# Reading the interface between a minibinder and a phage-related protein

The target is a bacterial phage-related protein, or possibly one domain of it.

Target sequence: MKRLPARFFRSANNVEPVKEWLKTLDREDCRIIGSDIKDVEFSFPIGLPLCRALSGYKDLWEIRSKITGGKIARVIFYISNGEMILLHGFIKKSQKTPKKEIDLAVKRQKEHQKYD

Its binding site spans a helical face from Glu28 to Ser43, a largely nonpolar loop from Phe44 to Leu50, and strands bearing the basic residues Arg52, Arg64 and Lys66.

The starting minibinder, 91 residues long: DEEEDEDDYSFLRYPRRYPSPREFYEVQLRLARAAQARYAAFREARIRAIGGGDPDEAAFLRRRFREIQRAFSRRIERLERRRLEAIAEEQ

Co-folded model of the target and the binder:
Amino acid sequence: MKRLPARFFRSANNVEPVKEWLKTLDREDCRIIGSDIKDVEFSFPIGLPLCRALSGYKDLWEIRSKITGGKIARVIFYISNGEMILLHGFIKKSQKTPKKEIDLAVKRQKEHQKYD
Amino acid sequence: DEEEDEDDYSFLRYPRRYPSPREFYEVQLRLARAAQARYAAFREARIRAIGGGDPDEAAFLRRRFREIQRAFSRRIERLERRRLEAIAEEQ
């Protein structure tokens, strides 16, 4: 029994960015991330190491998946009507700024709330 | 990764919500242990439901769940150390 069913955010242009992002990953990494999302669906509320609230951003959470190559994939979501809405996925690199990725998730959150 | 864990569970992020660092870490430990237990129960049920029907999926799930359990244990150990440090500061 899922405690927090996941759904992909769908843009006004009918694109699901997290779904498309997952298709770009190696098969094993996609399998790992999918399994971790499923773990969150069935065990939420759950904290680190798997899931965390994003400090300074109301109602935003992230799933953290340790994938191949020592990298960490992050999937940002928010909760709407008892569902986990998957907003943005990215892989942490030393040069990437977390704020840029969070800002994109916030933009999609506002879009989803407008057309919910 | 350990730095981000400290950000989430550091008393310094929530000094006004808790009377002391000791009480903060005691709450975080209870929450972490409950989450680990809930996750372990889900893991066991999911592997049991596979049974012998898909040995590749079962092996993948066992490997994945072991990795996540170790991360839970490391986090709980760190929180215990911080709780003990907070107790020592009160002495």

The binder's acidic N-terminal segment lies by the basic strands, while its helices 2 and 3 meet the helical face and nonpolar loop. Each variant makes one or more swaps in the incumbent, the best design so far, and is compared with it. All structures and binding effects here are computed, not measured.

## The N-terminal segment and the basic strands

Tyr9Glu, in helix 1, leaves predicted affinity about the same. The tyrosine rests against target Leu48, whereas the glutamate finds no lasting partner. The binder shifts, and its Asp8 loses a salt bridge to target Arg52. Neither contact seems essential, and the starting design remains the incumbent.

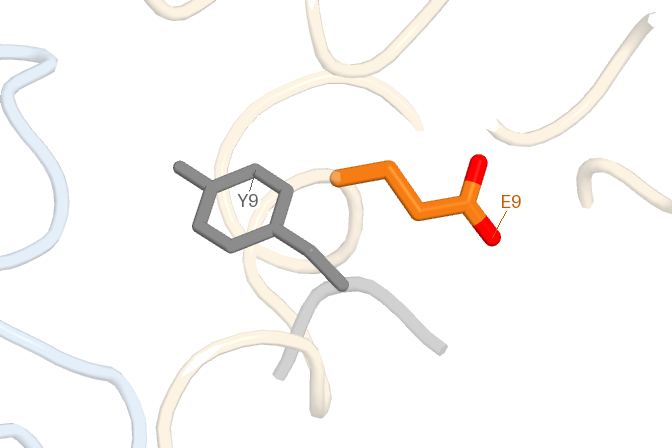
Tyr9Glu with the old binder overlaid on the new pose, old side chain gray and new orange; target residues, blue in close-ups, are too distant to appear here. Each close-up shows one of several predicted models, with close polar atoms joined by dashes; a bond that most other predictions lack is treated as absent in the text.

Asp5Glu, in the N-terminal loop, makes no appreciable difference to predicted binding. The aspartate only grazes target Leu48, while the longer glutamate forms salt bridges with target Arg64 and Arg74. Ion pairs on a flexible loop may barely repay the cost of shedding water and holding still. The swap is dropped.

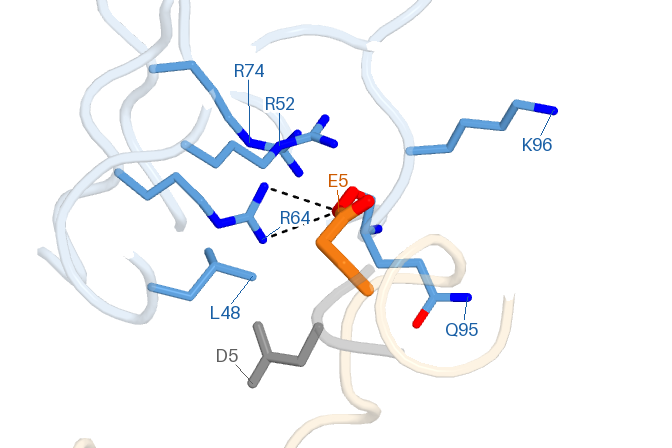
Asp5Glu among target residues including Leu48, Arg52, Arg64 and Arg74.

With Asp1Arg, predicted affinity again holds level. A faint contact with target Ile72 disappears and the arginine gains none, suggesting that charge matters little at this tip of the chain. The incumbent stays.

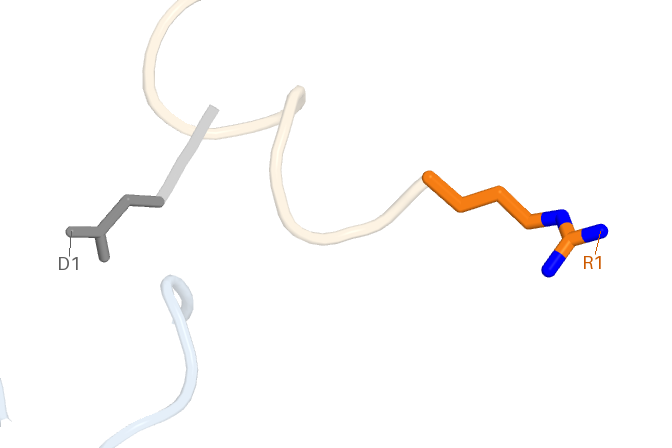
Asp1Arg, with the old binder overlaid on the new pose.

## Helix 2 and its target neighbours

Ala35Ser gives a better predicted binder. The alanine brushes target Ile46 and Gly47, and the serine adds a hydroxyl that hydrogen-bonds to the Gly47 backbone. Even a nonpolar loop offers polar backbone groups, which may explain the gain. Other contacts change too: binder Arg38 settles against target Pro45, and binder Glu6 and Asp7 replace Asp8 as partners of target Arg52. This variant becomes the incumbent.

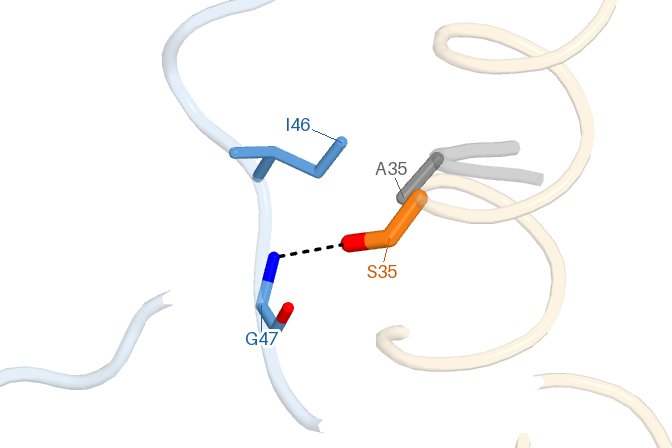
Ala35Ser beside target Ile46 and Gly47.

Arg43Lys increases predicted affinity further. Both side chains form a salt bridge with target Asp39, but lysine also hydrogen-bonds to target Ser35. Its compact charged tip may fit this spot better, although binder Tyr39 loses its hydrogen bond to target Asp39, and a new bridge from binder Asp5 to target Arg52 could contribute. Lys43 is carried forward.

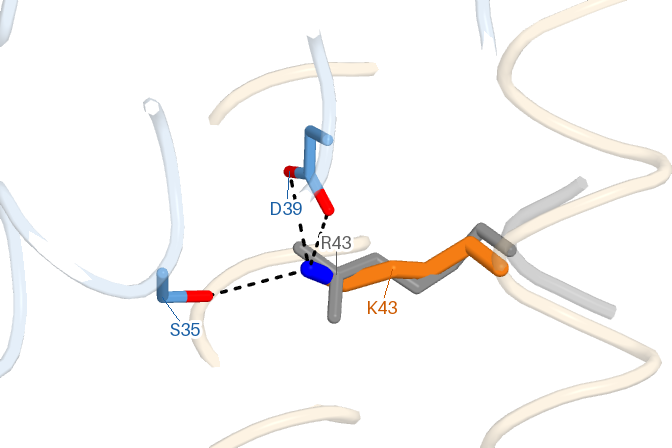
Arg43Lys with target Ser35 and Asp39.

## Helices 2 and 3 across the site

Ala71Gly, in helix 3, has no clear effect on predicted affinity. Removing the methyl group leaves only a glancing contact with target Pro49. Elsewhere, binder Tyr39 regains its hydrogen bond and binder Lys43 loses its own. The methyl appears dispensable, but the incumbent is unchanged.

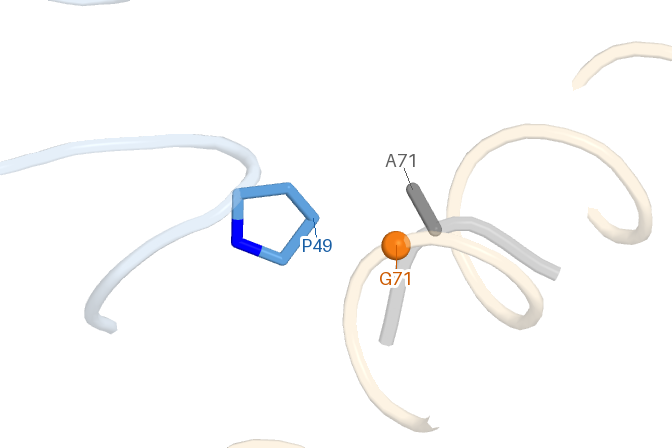
Ala71Gly next to target Pro49.

Arg46Glu/Ala71Gly/Arg75Asn is a better predicted binder. In helix 2, Arg46 pairs with target Asp39 but sits near the like charge of target Lys38. Glutamate reverses this, pairing with Lys38 while lying near Asp39. Since binder Lys43 already serves Asp39, that may be a better distribution of charge.

Binder Gly71 again withdraws from target Pro49, and Asn75 keeps the arginine's contact with target Leu48. Binder Phe42 gains contact with target Lys38, and binder Ile68 with target Leu50, while the hydrogen bonds from binder Ser35 and Lys43 vanish. No single swap can take the credit, and all three enter the incumbent.

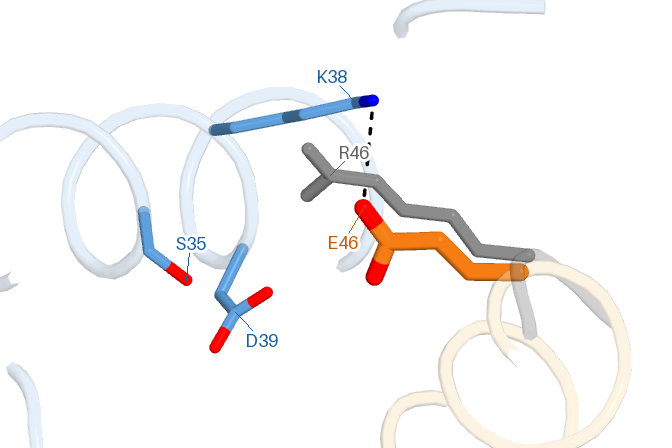
Arg46Glu with target Ser35, Lys38 and Asp39.

## The N-terminal segment and the middle of helix 3

Predicted affinity is essentially unmoved by Glu3Gln. The loop glutamate only skims target Arg64 and Gln95, and the glutamine engages nothing, so there is probably little to lose. The swap is not kept.

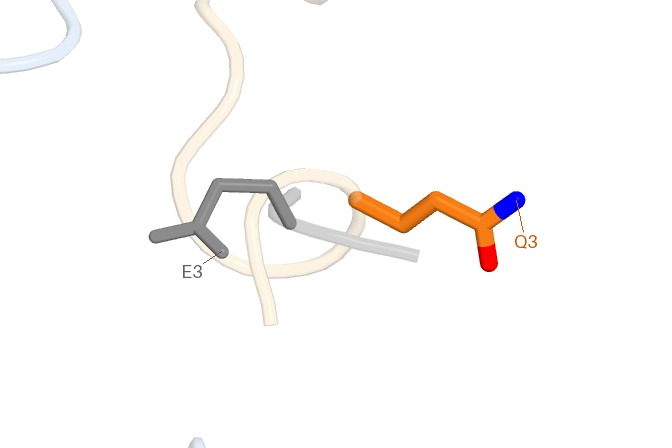
Glu3Gln, with the old binder superimposed on the new pose.

Arg13Tyr/Ile68Thr/Glu80Lys is neither a better nor a poorer predicted binder. Binder positions 13, in a loop, and 80, in helix 3, have no stable target partner before or after. Threonine, branched like isoleucine but smaller and more polar, preserves the contact with target Leu50. The incumbent stands.

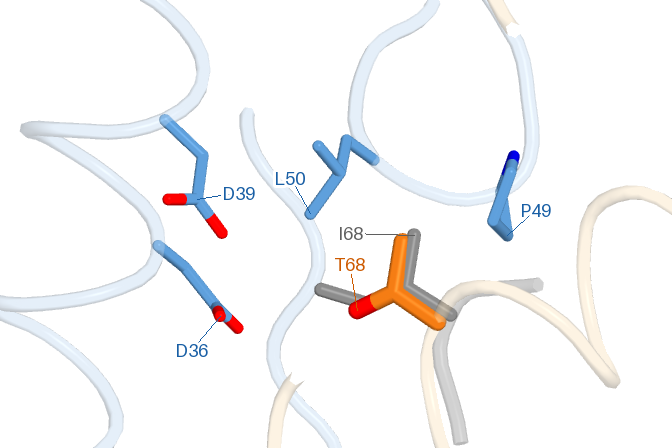
Ile68Thr near target Asp36, Asp39, Pro49 and Leu50.

Glu3Lys/Glu4Ile/Ile68Leu also matches the incumbent in predicted affinity. The loop swaps remove acids that are hardly engaged, and leucine still lies against target Leu50. Binder Phe72 gains contact with target Leu48 and Leu50, while binder Arg64 leaves target Ile32. Position 68 seems to tolerate several medium-sized side chains. None of these swaps is retained.

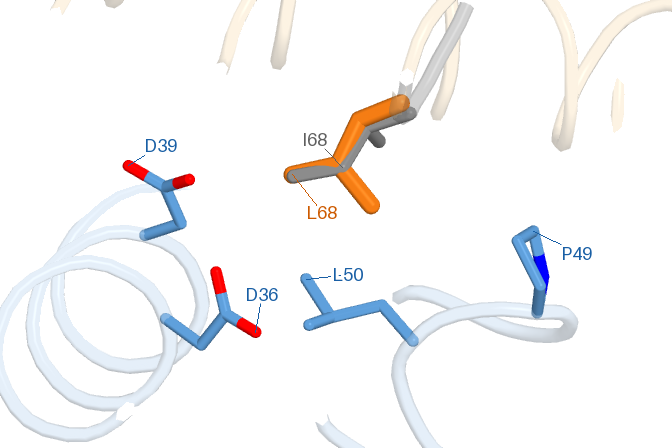
Ile68Leu near target Asp36, Asp39, Pro49 and Leu50.

Glu6Asn, in helix 1, leaves predicted binding much as it is. Light contacts with target Gln95 and Lys96 give way to a hydrogen bond from the binder backbone to target Arg52, and binder Asp7 bridges to target Arg52 and Arg64. These added polar contacts bring no evident benefit, and the swap is set aside.

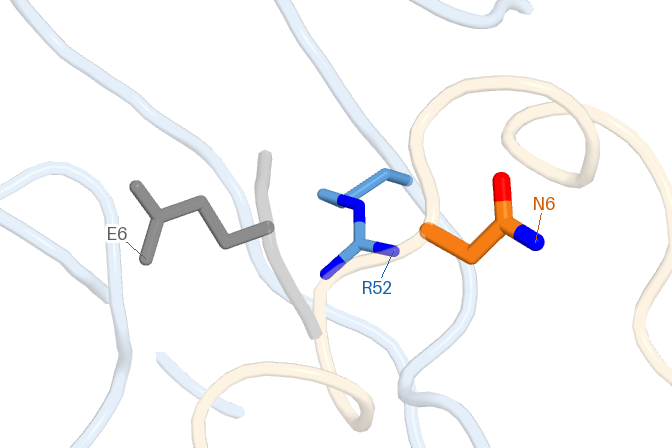
Glu6Asn and target Arg52, with the old binder overlaid on the new pose.

## Along helix 3, from the helical face to the loop

Asp5Gln/Phe60Leu/Gly71Lys is a far poorer predicted binder and is discarded. Binder Phe60 lies across target Arg31, Ile32 and Ser35, whereas leucine holds none of them. Binder Gln5 remains marginal, and Lys71 leans on target Pro49. Losing the broad aromatic ring is the likeliest cause, though the other swaps may share the blame.

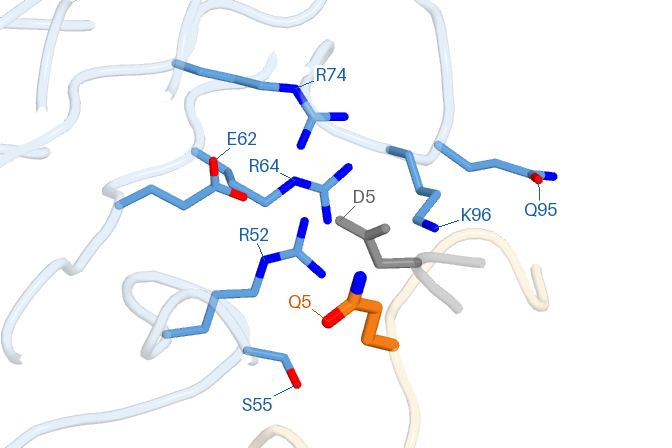
Asp5Gln among target residues including Arg52, Ser55, Glu62 and Arg64.

With Asp5Asn/Phe60Gln/Asn75Arg, predicted affinity decreases sharply. Binder Gln60 scarcely reaches target Arg31, Asn5 is unengaged, and Arg75 maintains contact with target Leu48. Helix 3 also loses the Glu57 bridge to target Arg31 and its contacts with target Ile32 and Leu50. Phe60 may therefore help seat the whole helix, although it is never swapped alone. The incumbent remains.

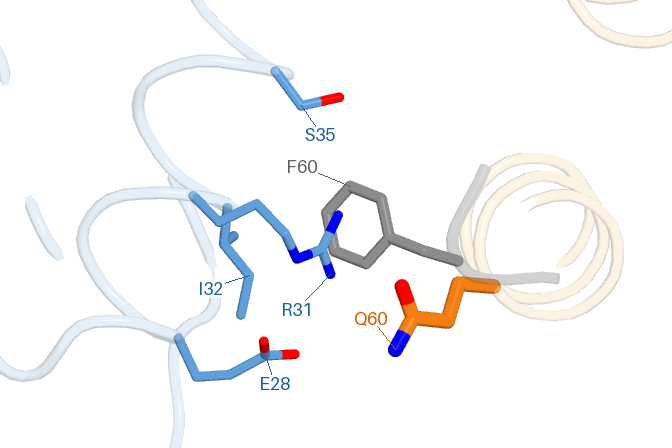
Phe60Gln facing target Glu28, Arg31, Ile32 and Ser35.

## Around the basic strands and the nonpolar loop

Glu67Met, in helix 3, produces no real change in predicted affinity. Methionine lies along target Lys66, which the glutamate hardly reaches, and binder Arg64 hydrogen-bonds to that lysine's backbone. Covering a mobile lysine side chain may be worth little. The swap is not adopted.

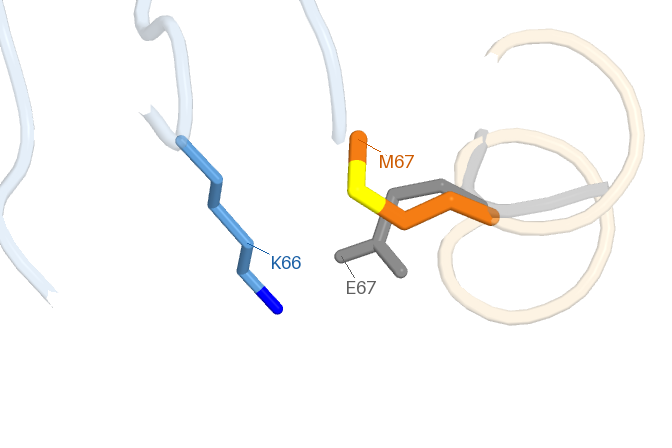
Glu67Met beside target Lys66.

Asp7Glu yields an equivalent predicted binder and is not kept. This helix 1 swap lengthens the side chain without altering its charge, and neither version holds on to the target.

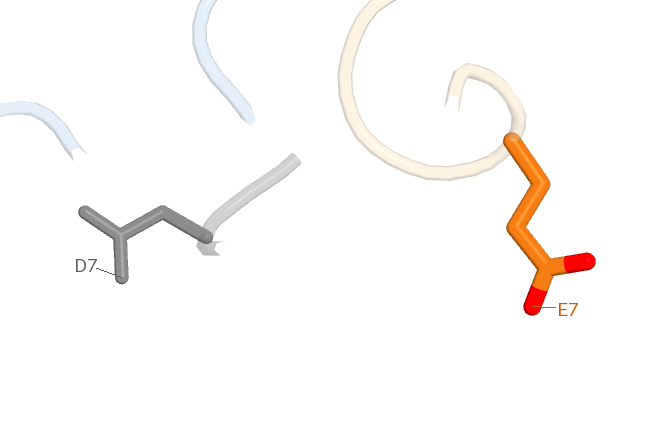
Asp7Glu, with the old binder superimposed on the new pose.

Phe42Val/Phe72Trp/Arg74Phe greatly decreases predicted affinity. In helix 2, binder Phe42 spans target Lys38, Asp39 and Phe42, but the smaller valine reaches only the target's phenylalanine. In helix 3, Trp72 retains contact with target Ile46 and Pro49, while Phe74 removes a positive charge near target Lys66 and finds no partner. Binder Ile68 also parts from target Leu50. Lost coverage at position 42 is a plausible cause, as is the extra bulk at 72, and this variant cannot separate them. It is discarded.

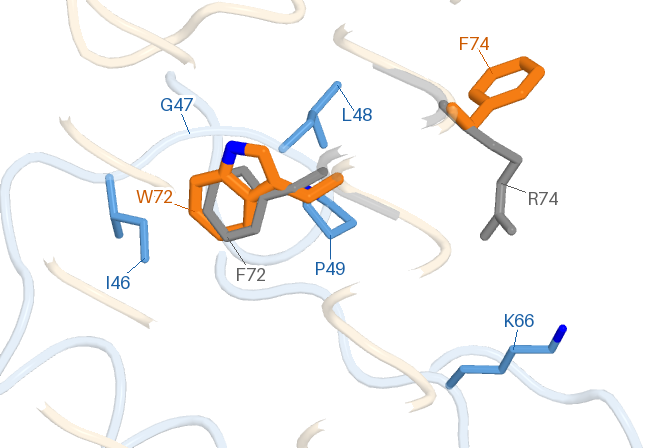
Phe72Trp/Arg74Phe with target Ile46, Gly47, Leu48, Pro49 and Lys66.

After Arg74Asn, predicted affinity is about the same. Asparagine removes the like charge near target Lys66 without making a contact of its own, and binder Asp7 gains a bridge to target Arg52. The repulsion is probably mild, and losing this arginine is unlikely by itself to explain the previous variant's fall. The incumbent stays.

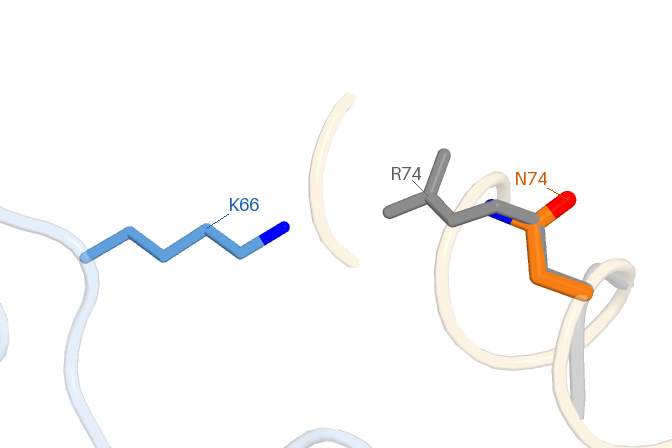
Arg74Asn near target Lys66.

## The whole interface

The best design overall carries Ala35Ser/Arg43Lys/Arg46Glu/Ala71Gly/Arg75Asn. It is a far better predicted binder than the start, and its interface is modelled with confidence.

Final sequence: DEEEDEDDYSFLRYPRRYPSPREFYEVQLRLARASQARYAAFKEAEIRAIGGGDPDEAAFLRRRFREIQRGFSRNIERLERRRLEAIAEEQ

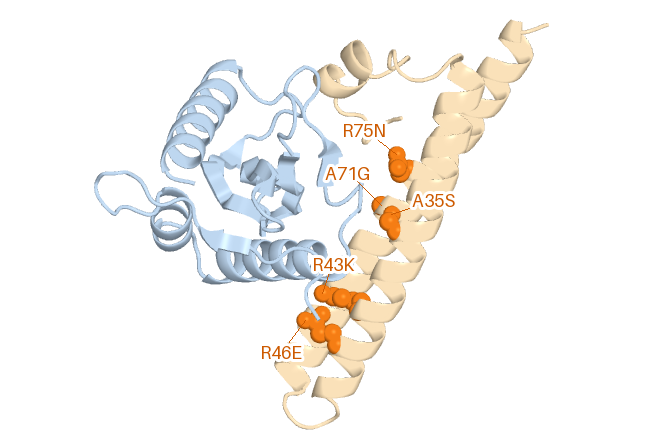
The final complex, with the target pale blue, the binder pale orange and side chains that differ from the start as orange spheres.

Against this target, the predictions favor broad aromatic contacts on the helical face: binder Phe60 over target Arg31, Ile32 and Ser35, and binder Phe42 over target Lys38, Asp39 and Phe42. Binder Tyr39, Phe72 and a medium-sized residue at 68 cover the nonpolar loop. Beside that loop, a small hydroxyl-bearing serine is preferred to alanine at binder position 35, while Gly71 and Asn75 are accommodated.

They also favor charges matched to the helical face. Lysine is preferred to arginine at binder position 43, opposite target Asp39. In the best design, binder Glu46, Glu57 and Arg64 pair with target Lys38, Arg31 and Asp36, respectively.

The main thing to avoid appears to be replacing the phenylalanines at binder positions 42 and 60 with smaller or polar side chains, though that evidence comes from combined swaps. Adding salt bridges from the binder's N-terminal segment offers little predicted gain by itself.